Q: What surface of the target does the binder cover?

A: The target is a Bacteroidota thioredoxin. The nanobody covers a pair of its strands, the neighboring C-terminal helix and nearby loops.

Q: Here is the target: MLKNLSKSDFESTLHENDVVLVDFYADWCGPCKALHPSLEKLATDFDGKAVISKVNVDHEPELSADYEIRSIPALLYFKNGKLAGKQVGLQSKAAIANSLDELISQN

And the starting nanobody: QVQLQESGGGLVQAGGSLRLSCAVSGISVSKLPMYWYRQAPGKQRELVAIIFGSFGPDYADSAKGRFTISRDNTKNTVYLQMDNLKPEDTAVYYCNAGYGRVDYWGQGTQVTVSS

Predicted complex (target, then binder):
Amino acid sequence: MLKNLSKSDFESTLHENDVVLVDFYADWCGPCKALHPSLEKLATDFDGKAVISKVNVDHEPELSADYEIRSIPALLYFKNGKLAGKQVGLQSKAAIANSLDELISQN
Amino acid sequence: QVQLQESGGGLVQAGGSLRLSCAVSGISVSKLPMYWYRQAPGKQRELVAIIFGSFGPDYADSAKGRFTISRDNTKNTVYLQMDNLKPEDTAVYYCNAGYGRVDYWGQGTQVTVSS
Repeated sequence: MLKNLSKSDFESTLHENDVVLVDFYADWCGPCKALHPSLEKLATDFDGKAVISKVNVDHEPELSADYEIRSIPALLYFKNGKLAGKQVGLQSKAAIANSLDELISQN
Repeated sequence: QVQLQESGGGLVQAGGSLRLSCAVSGISVSKLPMYWYRQAPGKQRELVAIIFGSFGPDYADSAKGRFTISRDNTKNTVYLQMDNLKPEDTAVYYCNAGYGRVDYWGQGTQVTVSS
């Protein structure tokens, strides 16, 4: 369900989908690992309404620099290709769902 | 008719402050991501700040700790409080929102910071 994005498909993913959540993470990041099960459930729950993806910061240093990622996990929310919000650190499934619903509900 | 109109720009000495306003009509600032961008001479337009819903405000690194985005839902107005201004902040500042998959921009307000 969760697709790893690279610089080559990042922009197209953002522009082809109305609402995109991107999780910036690393394999060594404990809180990132704790977050992933929640993101997988949300990807299922929001299928057809939002795309939930991830970027490995060790594999994509240019993307991480472009978005000024300084701490992980970082959840970046995009609406129609534009950054709309950012959450840093571990977040509950409910908090993420509320944020996605807020973005989906705007036109 | 969605309209965004910036005001509050001007000439200020380094270390000074300005408060920019973006008066919005035709859409509600409370229901959309609202943005400030700026464009300095010879540079590409860059994001400065975002305010949206229950998210906390988000800032470009160049603005963190010095600029504050806020909104007044009763006046349907977005603000950018800019403190400790530097010559590098000299730019045209633009208010922006997307609605109905259309991107709306104000005309811009010039901020000039003298050394």

How should I read the comparisons?

A: Every structure and binding outcome here is computed, not measured. Each variant is built on and compared with the baseline, the best design so far. Numbering runs sequentially along each chain, not by an antibody scheme.

Q: What does Y to Q at position 35, in CDR1, do?

A: The variant ranks far worse. Binder Y35 rests against target K82 and L83 and hydrogen bonds to the L83 backbone. With glutamine, no reliable binding arrangement emerges, suggesting that the tyrosine anchors the nanobody.

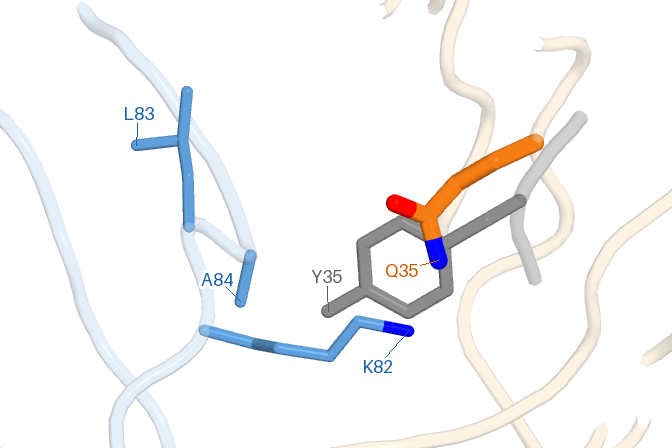
Y to Q at position 35, with the old side chain gray, the new one orange, and target K82, L83 and A84 blue. Only one of the repeated predictions is pictured each time, with dashes for its possible hydrogen bonds; the description keeps to bonds found in a majority of the models.

Q: And G to L at position 98, in CDR3?

A: It ranks better and becomes the baseline. Glycine has no lasting contact, whereas leucine lies against target K82, probably along the lysine's hydrocarbon stem. Binder Y37 also gains a hydrogen bond to that lysine.

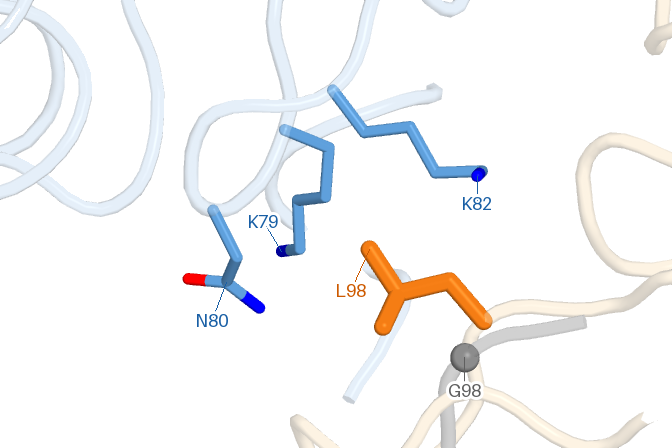
G to L at position 98, with target K79, N80 and K82.

Q: What about I to V at position 50, in CDR2?

A: This is predicted to diminish binding. Isoleucine packs against target L83, while the shorter valine only grazes L83 and A84, probably leaving this hydrophobic patch underfilled.

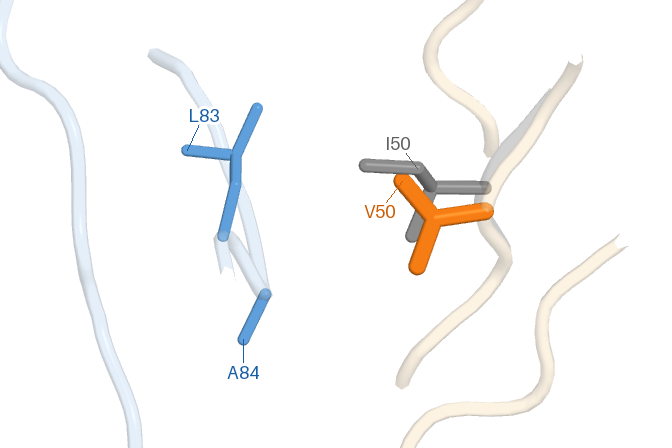
I to V at position 50, with target L83 and A84.

Q: How does L to F at position 32, in CDR1, fare with F to T at position 55, in CDR2?

A: The pair underperforms in silico. Position 32 still meets target Q106. Threonine keeps the phenylalanine's contacts with target Y77, G85 and Q87 but loses S99. Despite gains elsewhere, binder D58 also loses its salt bridge to target K86. Neither edit can be blamed alone.

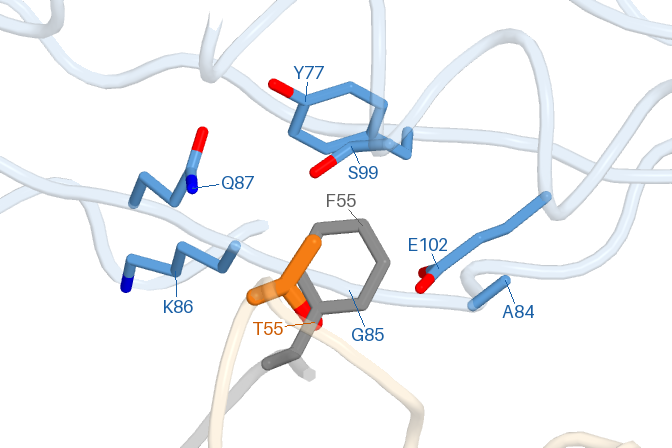
F to T at position 55, with target residues including Y77, G85, Q87 and S99.

Q: What happens with Y to E at position 35?

A: Predicted binding is much weaker, and no dependable pose remains. Although target K82 is nearby, a negative charge apparently cannot replace the ring's packing and the hydrogen bond to target L83.

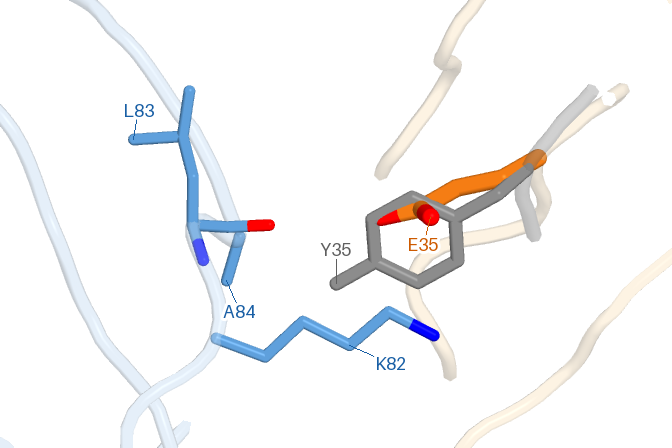
Y to E at position 35, with target K82, L83 and A84.

Q: And Y to H at position 35?

A: It ranks far worse. Histidine still meets target K82 and bonds to the L83 backbone, but no longer packs against L83. The hydrogen bond alone seems insufficient with a smaller, more polar ring.

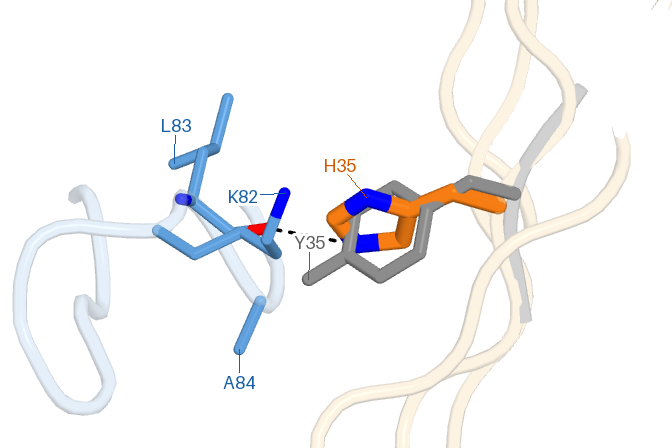
Y to H at position 35, with target K82, L83 and A84.

Q: What comes of L to A at position 98?

A: It underperforms heavily in silico. Alanine still contacts target K82, while binder F55 trades target Q87 for L103. Less hydrophobic surface may matter, but the contacts do not explain so large a drop.

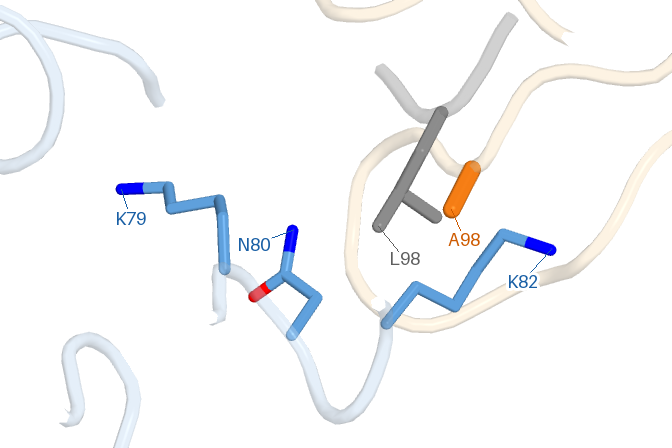
L to A at position 98, with target K79, N80 and K82.

Q: How about F to Y at position 55?

A: The variant is predicted to bind more weakly. The ring keeps target G85, Q87 and S99 but loses Y77, and binder Y37 loses its bond to target K82. Accommodating the hydroxyl may shift the ring.

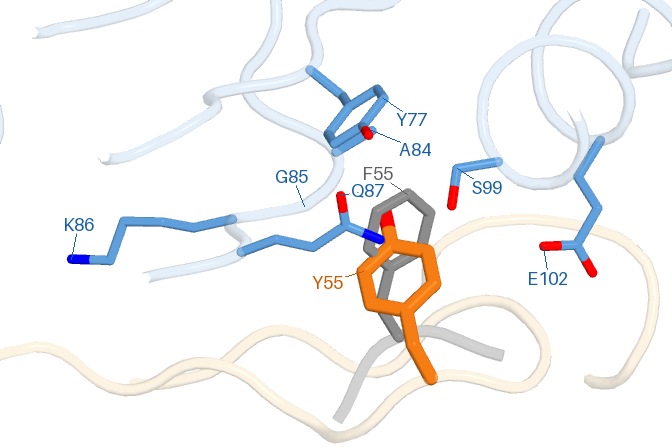
F to Y at position 55, with target residues including Y77, G85, Q87 and S99.

Q: And S to L at position 28, in CDR1?

A: The ranking is essentially unchanged, so serine stays. Neither residue makes persistent contact with the target.

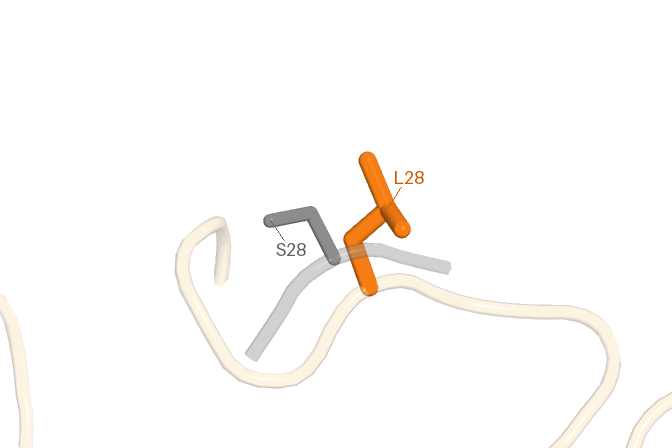
S to L at position 28, with no target residue near enough to draw.

Q: What about P to I at position 33, in CDR1, with Y to I at position 35?

A: Together they rank far worse. The baseline's proline sits against target A84 and its tyrosine against K82 and L83, but the variant finds no convincing pose. The earlier edits at 35 make tyrosine loss a plausible cause, though this pair cannot separate the effects.

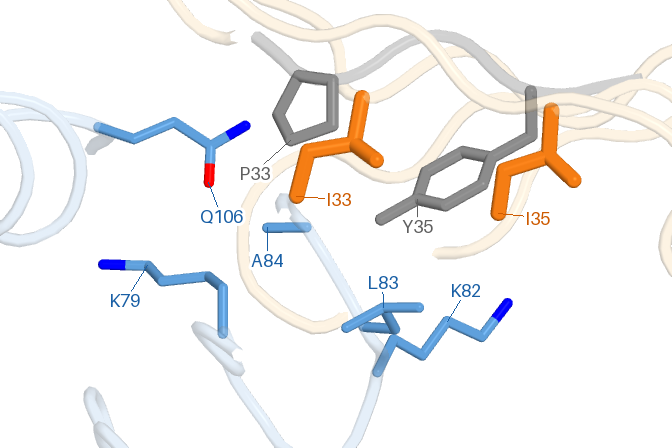
P to I at position 33 and Y to I at position 35, with target K79, K82, L83, A84 and Q106.

Q: What does D to Y at position 103, in CDR3, do?

A: It is predicted to diminish binding sharply. A salt bridge with target K82 gives way to simple packing, and binder R101 loses its bridge to target D18. Charge pairing appears to matter more here than bulk.

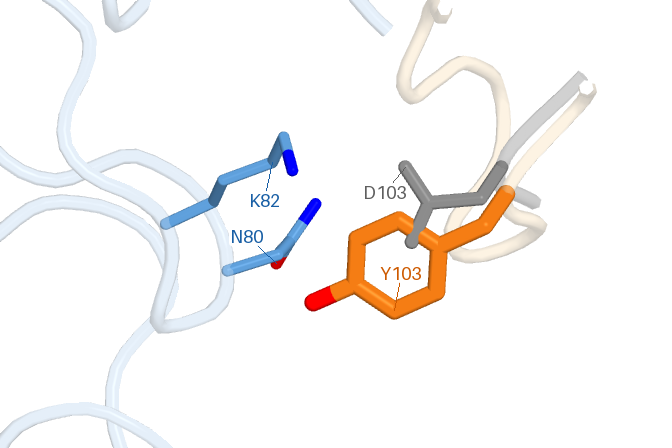
D to Y at position 103, with target N80 and K82.

Q: And G to P at position 56, in CDR2, with Y to L at position 99, in CDR3?

A: This variant outperforms the baseline in silico, and both edits carry forward. Proline brushes target K86, where glycine has no stable contact, and leucine keeps the tyrosine's contact with target N107. Binder I50 gains target A84, while binder G100 and R101 engage target N80. Proline may stiffen its loop, but neither edit's contribution is isolated.

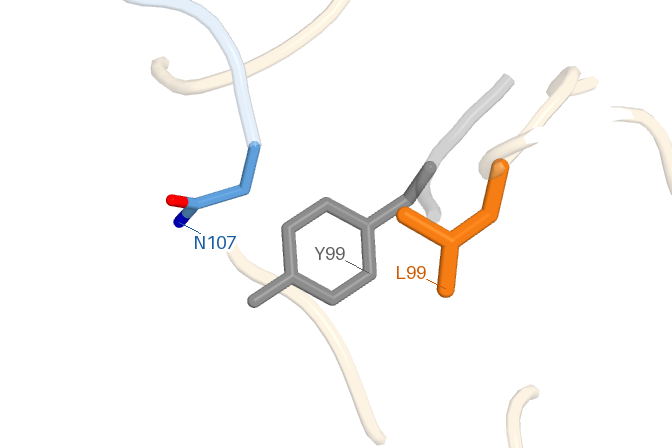
Y to L at position 99, with target N107.

Q: How does D to S at position 58, in CDR2, fare with G to K at position 100, in CDR3?

A: They rank about level with the baseline and are not kept. Serine gives up the salt bridge to target K86 and only skims G85 and K86. Lysine meets target N107, replacing glycine's backbone hydrogen bond to target N80. The effects may cancel, or both may be small.

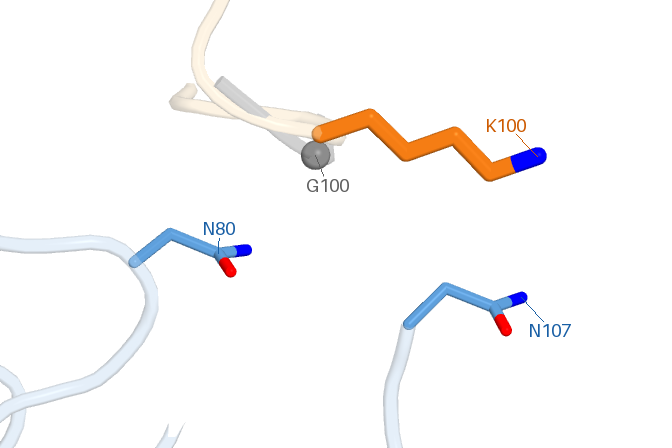
G to K at position 100, with target N80 and N107.

Q: What about Y to I at position 35 with L to V at position 99?

A: Much weaker binding is predicted. Isoleucine still touches target K82 but has no hydroxyl to bond with the L83 backbone, and the shorter valine loses target N107. Either loss could contribute.

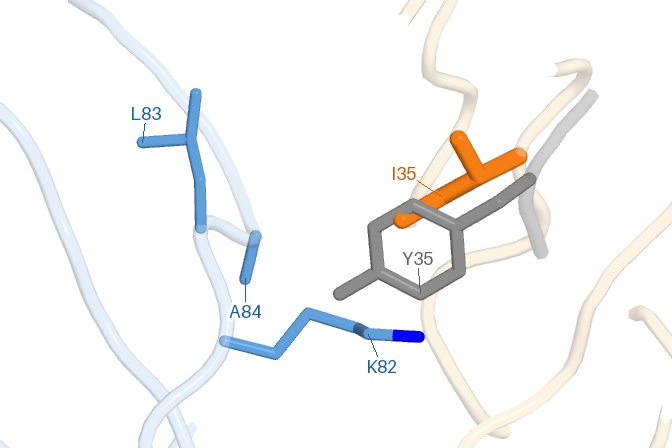
Y to I at position 35, with target K82, L83 and A84.

Q: And D to I at position 58?

A: The ranking holds roughly steady, so aspartate remains. Isoleucine exchanges the salt bridge for packing against target L83, G85 and K86, which may compensate for the lost charge.

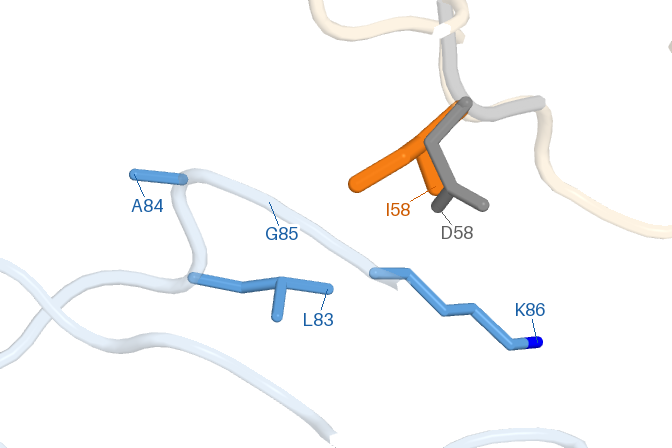
D to I at position 58, with target L83, A84, G85 and K86.

Q: What happens with L to I at position 32?

A: Predicted binding is about the same, and leucine stays. Both isomers only graze target Q106, so their branching probably matters little.

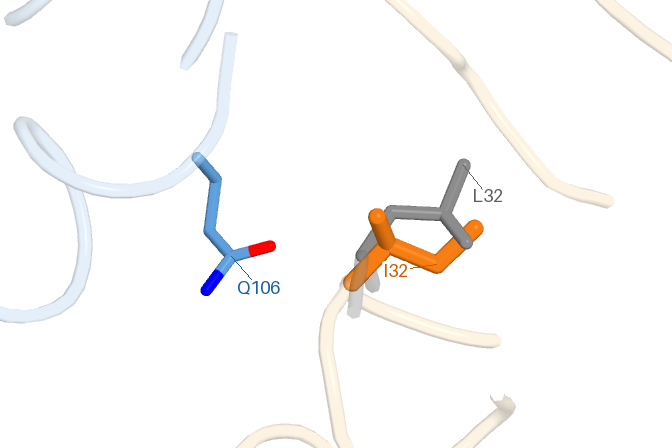
L to I at position 32, with target Q106.

Q: How about K to Y at position 31, in CDR1?

A: It roughly ties with the baseline and is not retained. Either residue makes only glancing contact with target Q106, consistent with a peripheral side chain.

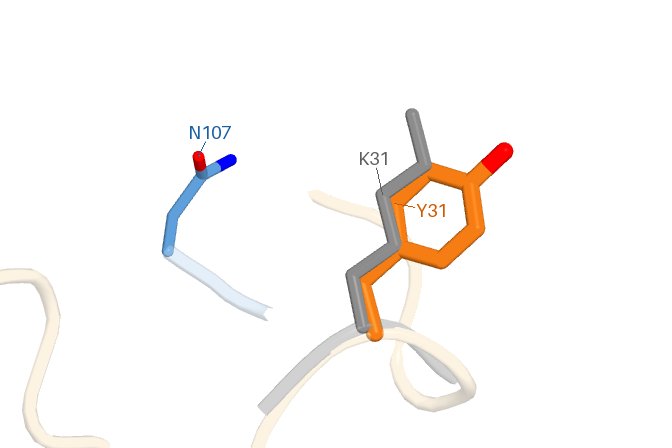
K to Y at position 31, with target N107.

Q: What does P to I at position 33 do by itself?

A: It is predicted to boost binding and joins the baseline. Isoleucine keeps proline's contacts with target A84 and Q106 and reaches K79, plausibly filling more space. Binder K31 gains a backbone hydrogen bond to target Q106, and binder F55 and L98 gain target L103 and K79 respectively, although binder R101 loses its salt bridge. This suggests that the earlier pairing suffers from its edit at 35, albeit on a different baseline.

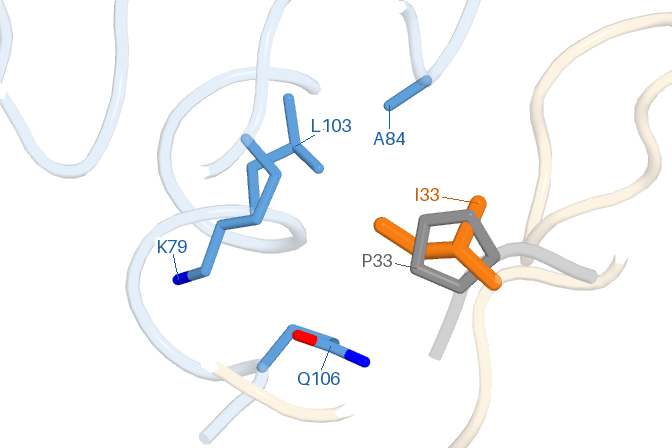
P to I at position 33, with target K79, A84, L103 and Q106.

Q: And Y to S at position 35?

A: It ranks worse. Both the packing against target K82 and the bond to the L83 backbone disappear. Serine has a hydroxyl, but presumably lacks the reach to use it.

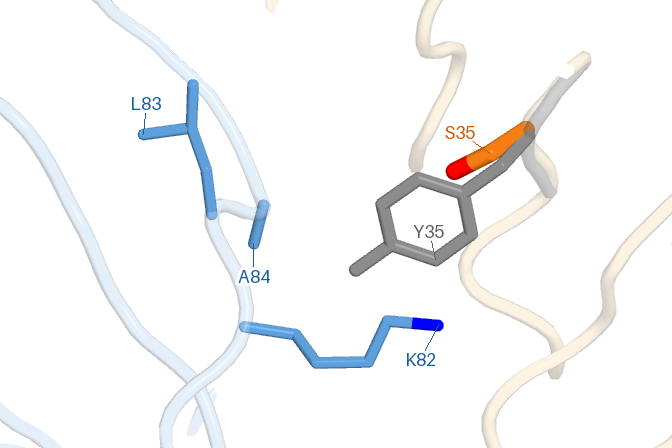
Y to S at position 35, with target K82, L83 and A84.

Q: Which design ranks best overall?

A: The one combining P to I at position 33, G to P at position 56, G to L at position 98 and Y to L at position 99. It ranks far better than the start, with a confidently predicted interface.

Its sequence is: QVQLQESGGGLVQAGGSLRLSCAVSGISVSKLIMYWYRQAPGKQRELVAIIFGSFPPDYADSAKGRFTISRDNTKNTVYLQMDNLKPEDTAVYYCNALLGRVDYWGQGTQVTVSS

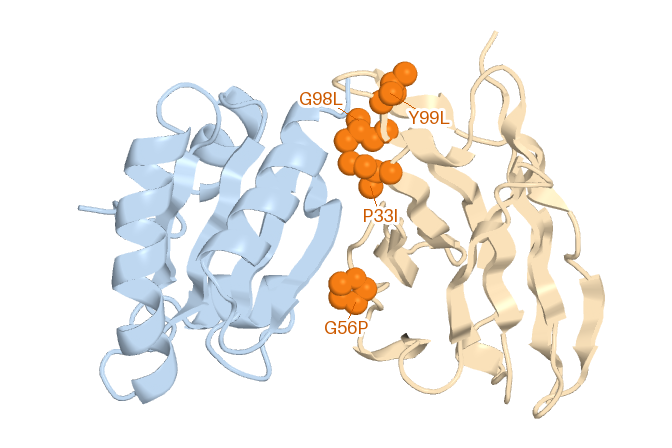
The whole final complex, with the target pale blue, the binder pale orange and the side chains that differ from the start as orange spheres.

Q: What does this target want from a binder?

A: The predictions favor surrounding target K82 with binder Y35, L98 and D103: a ring that also bonds to the neighboring backbone, a sizeable aliphatic group and a negative charge. They favor isoleucines at binder positions 33 and 50, around target A84, and phenylalanine at 55, against target Y77. Binder P56 and L99 are supported only as a pair. Binder F52 and S54 meet the helix and D61 pairs with target R70, though no variant tests them.

Binder positions 28, 31, 32 and 58 appear more tolerant. The predictions argue against replacing Y35, shortening the side chains at 50 or 98, adding a hydroxyl to the ring at 55, or trading the charge at 103 for bulk.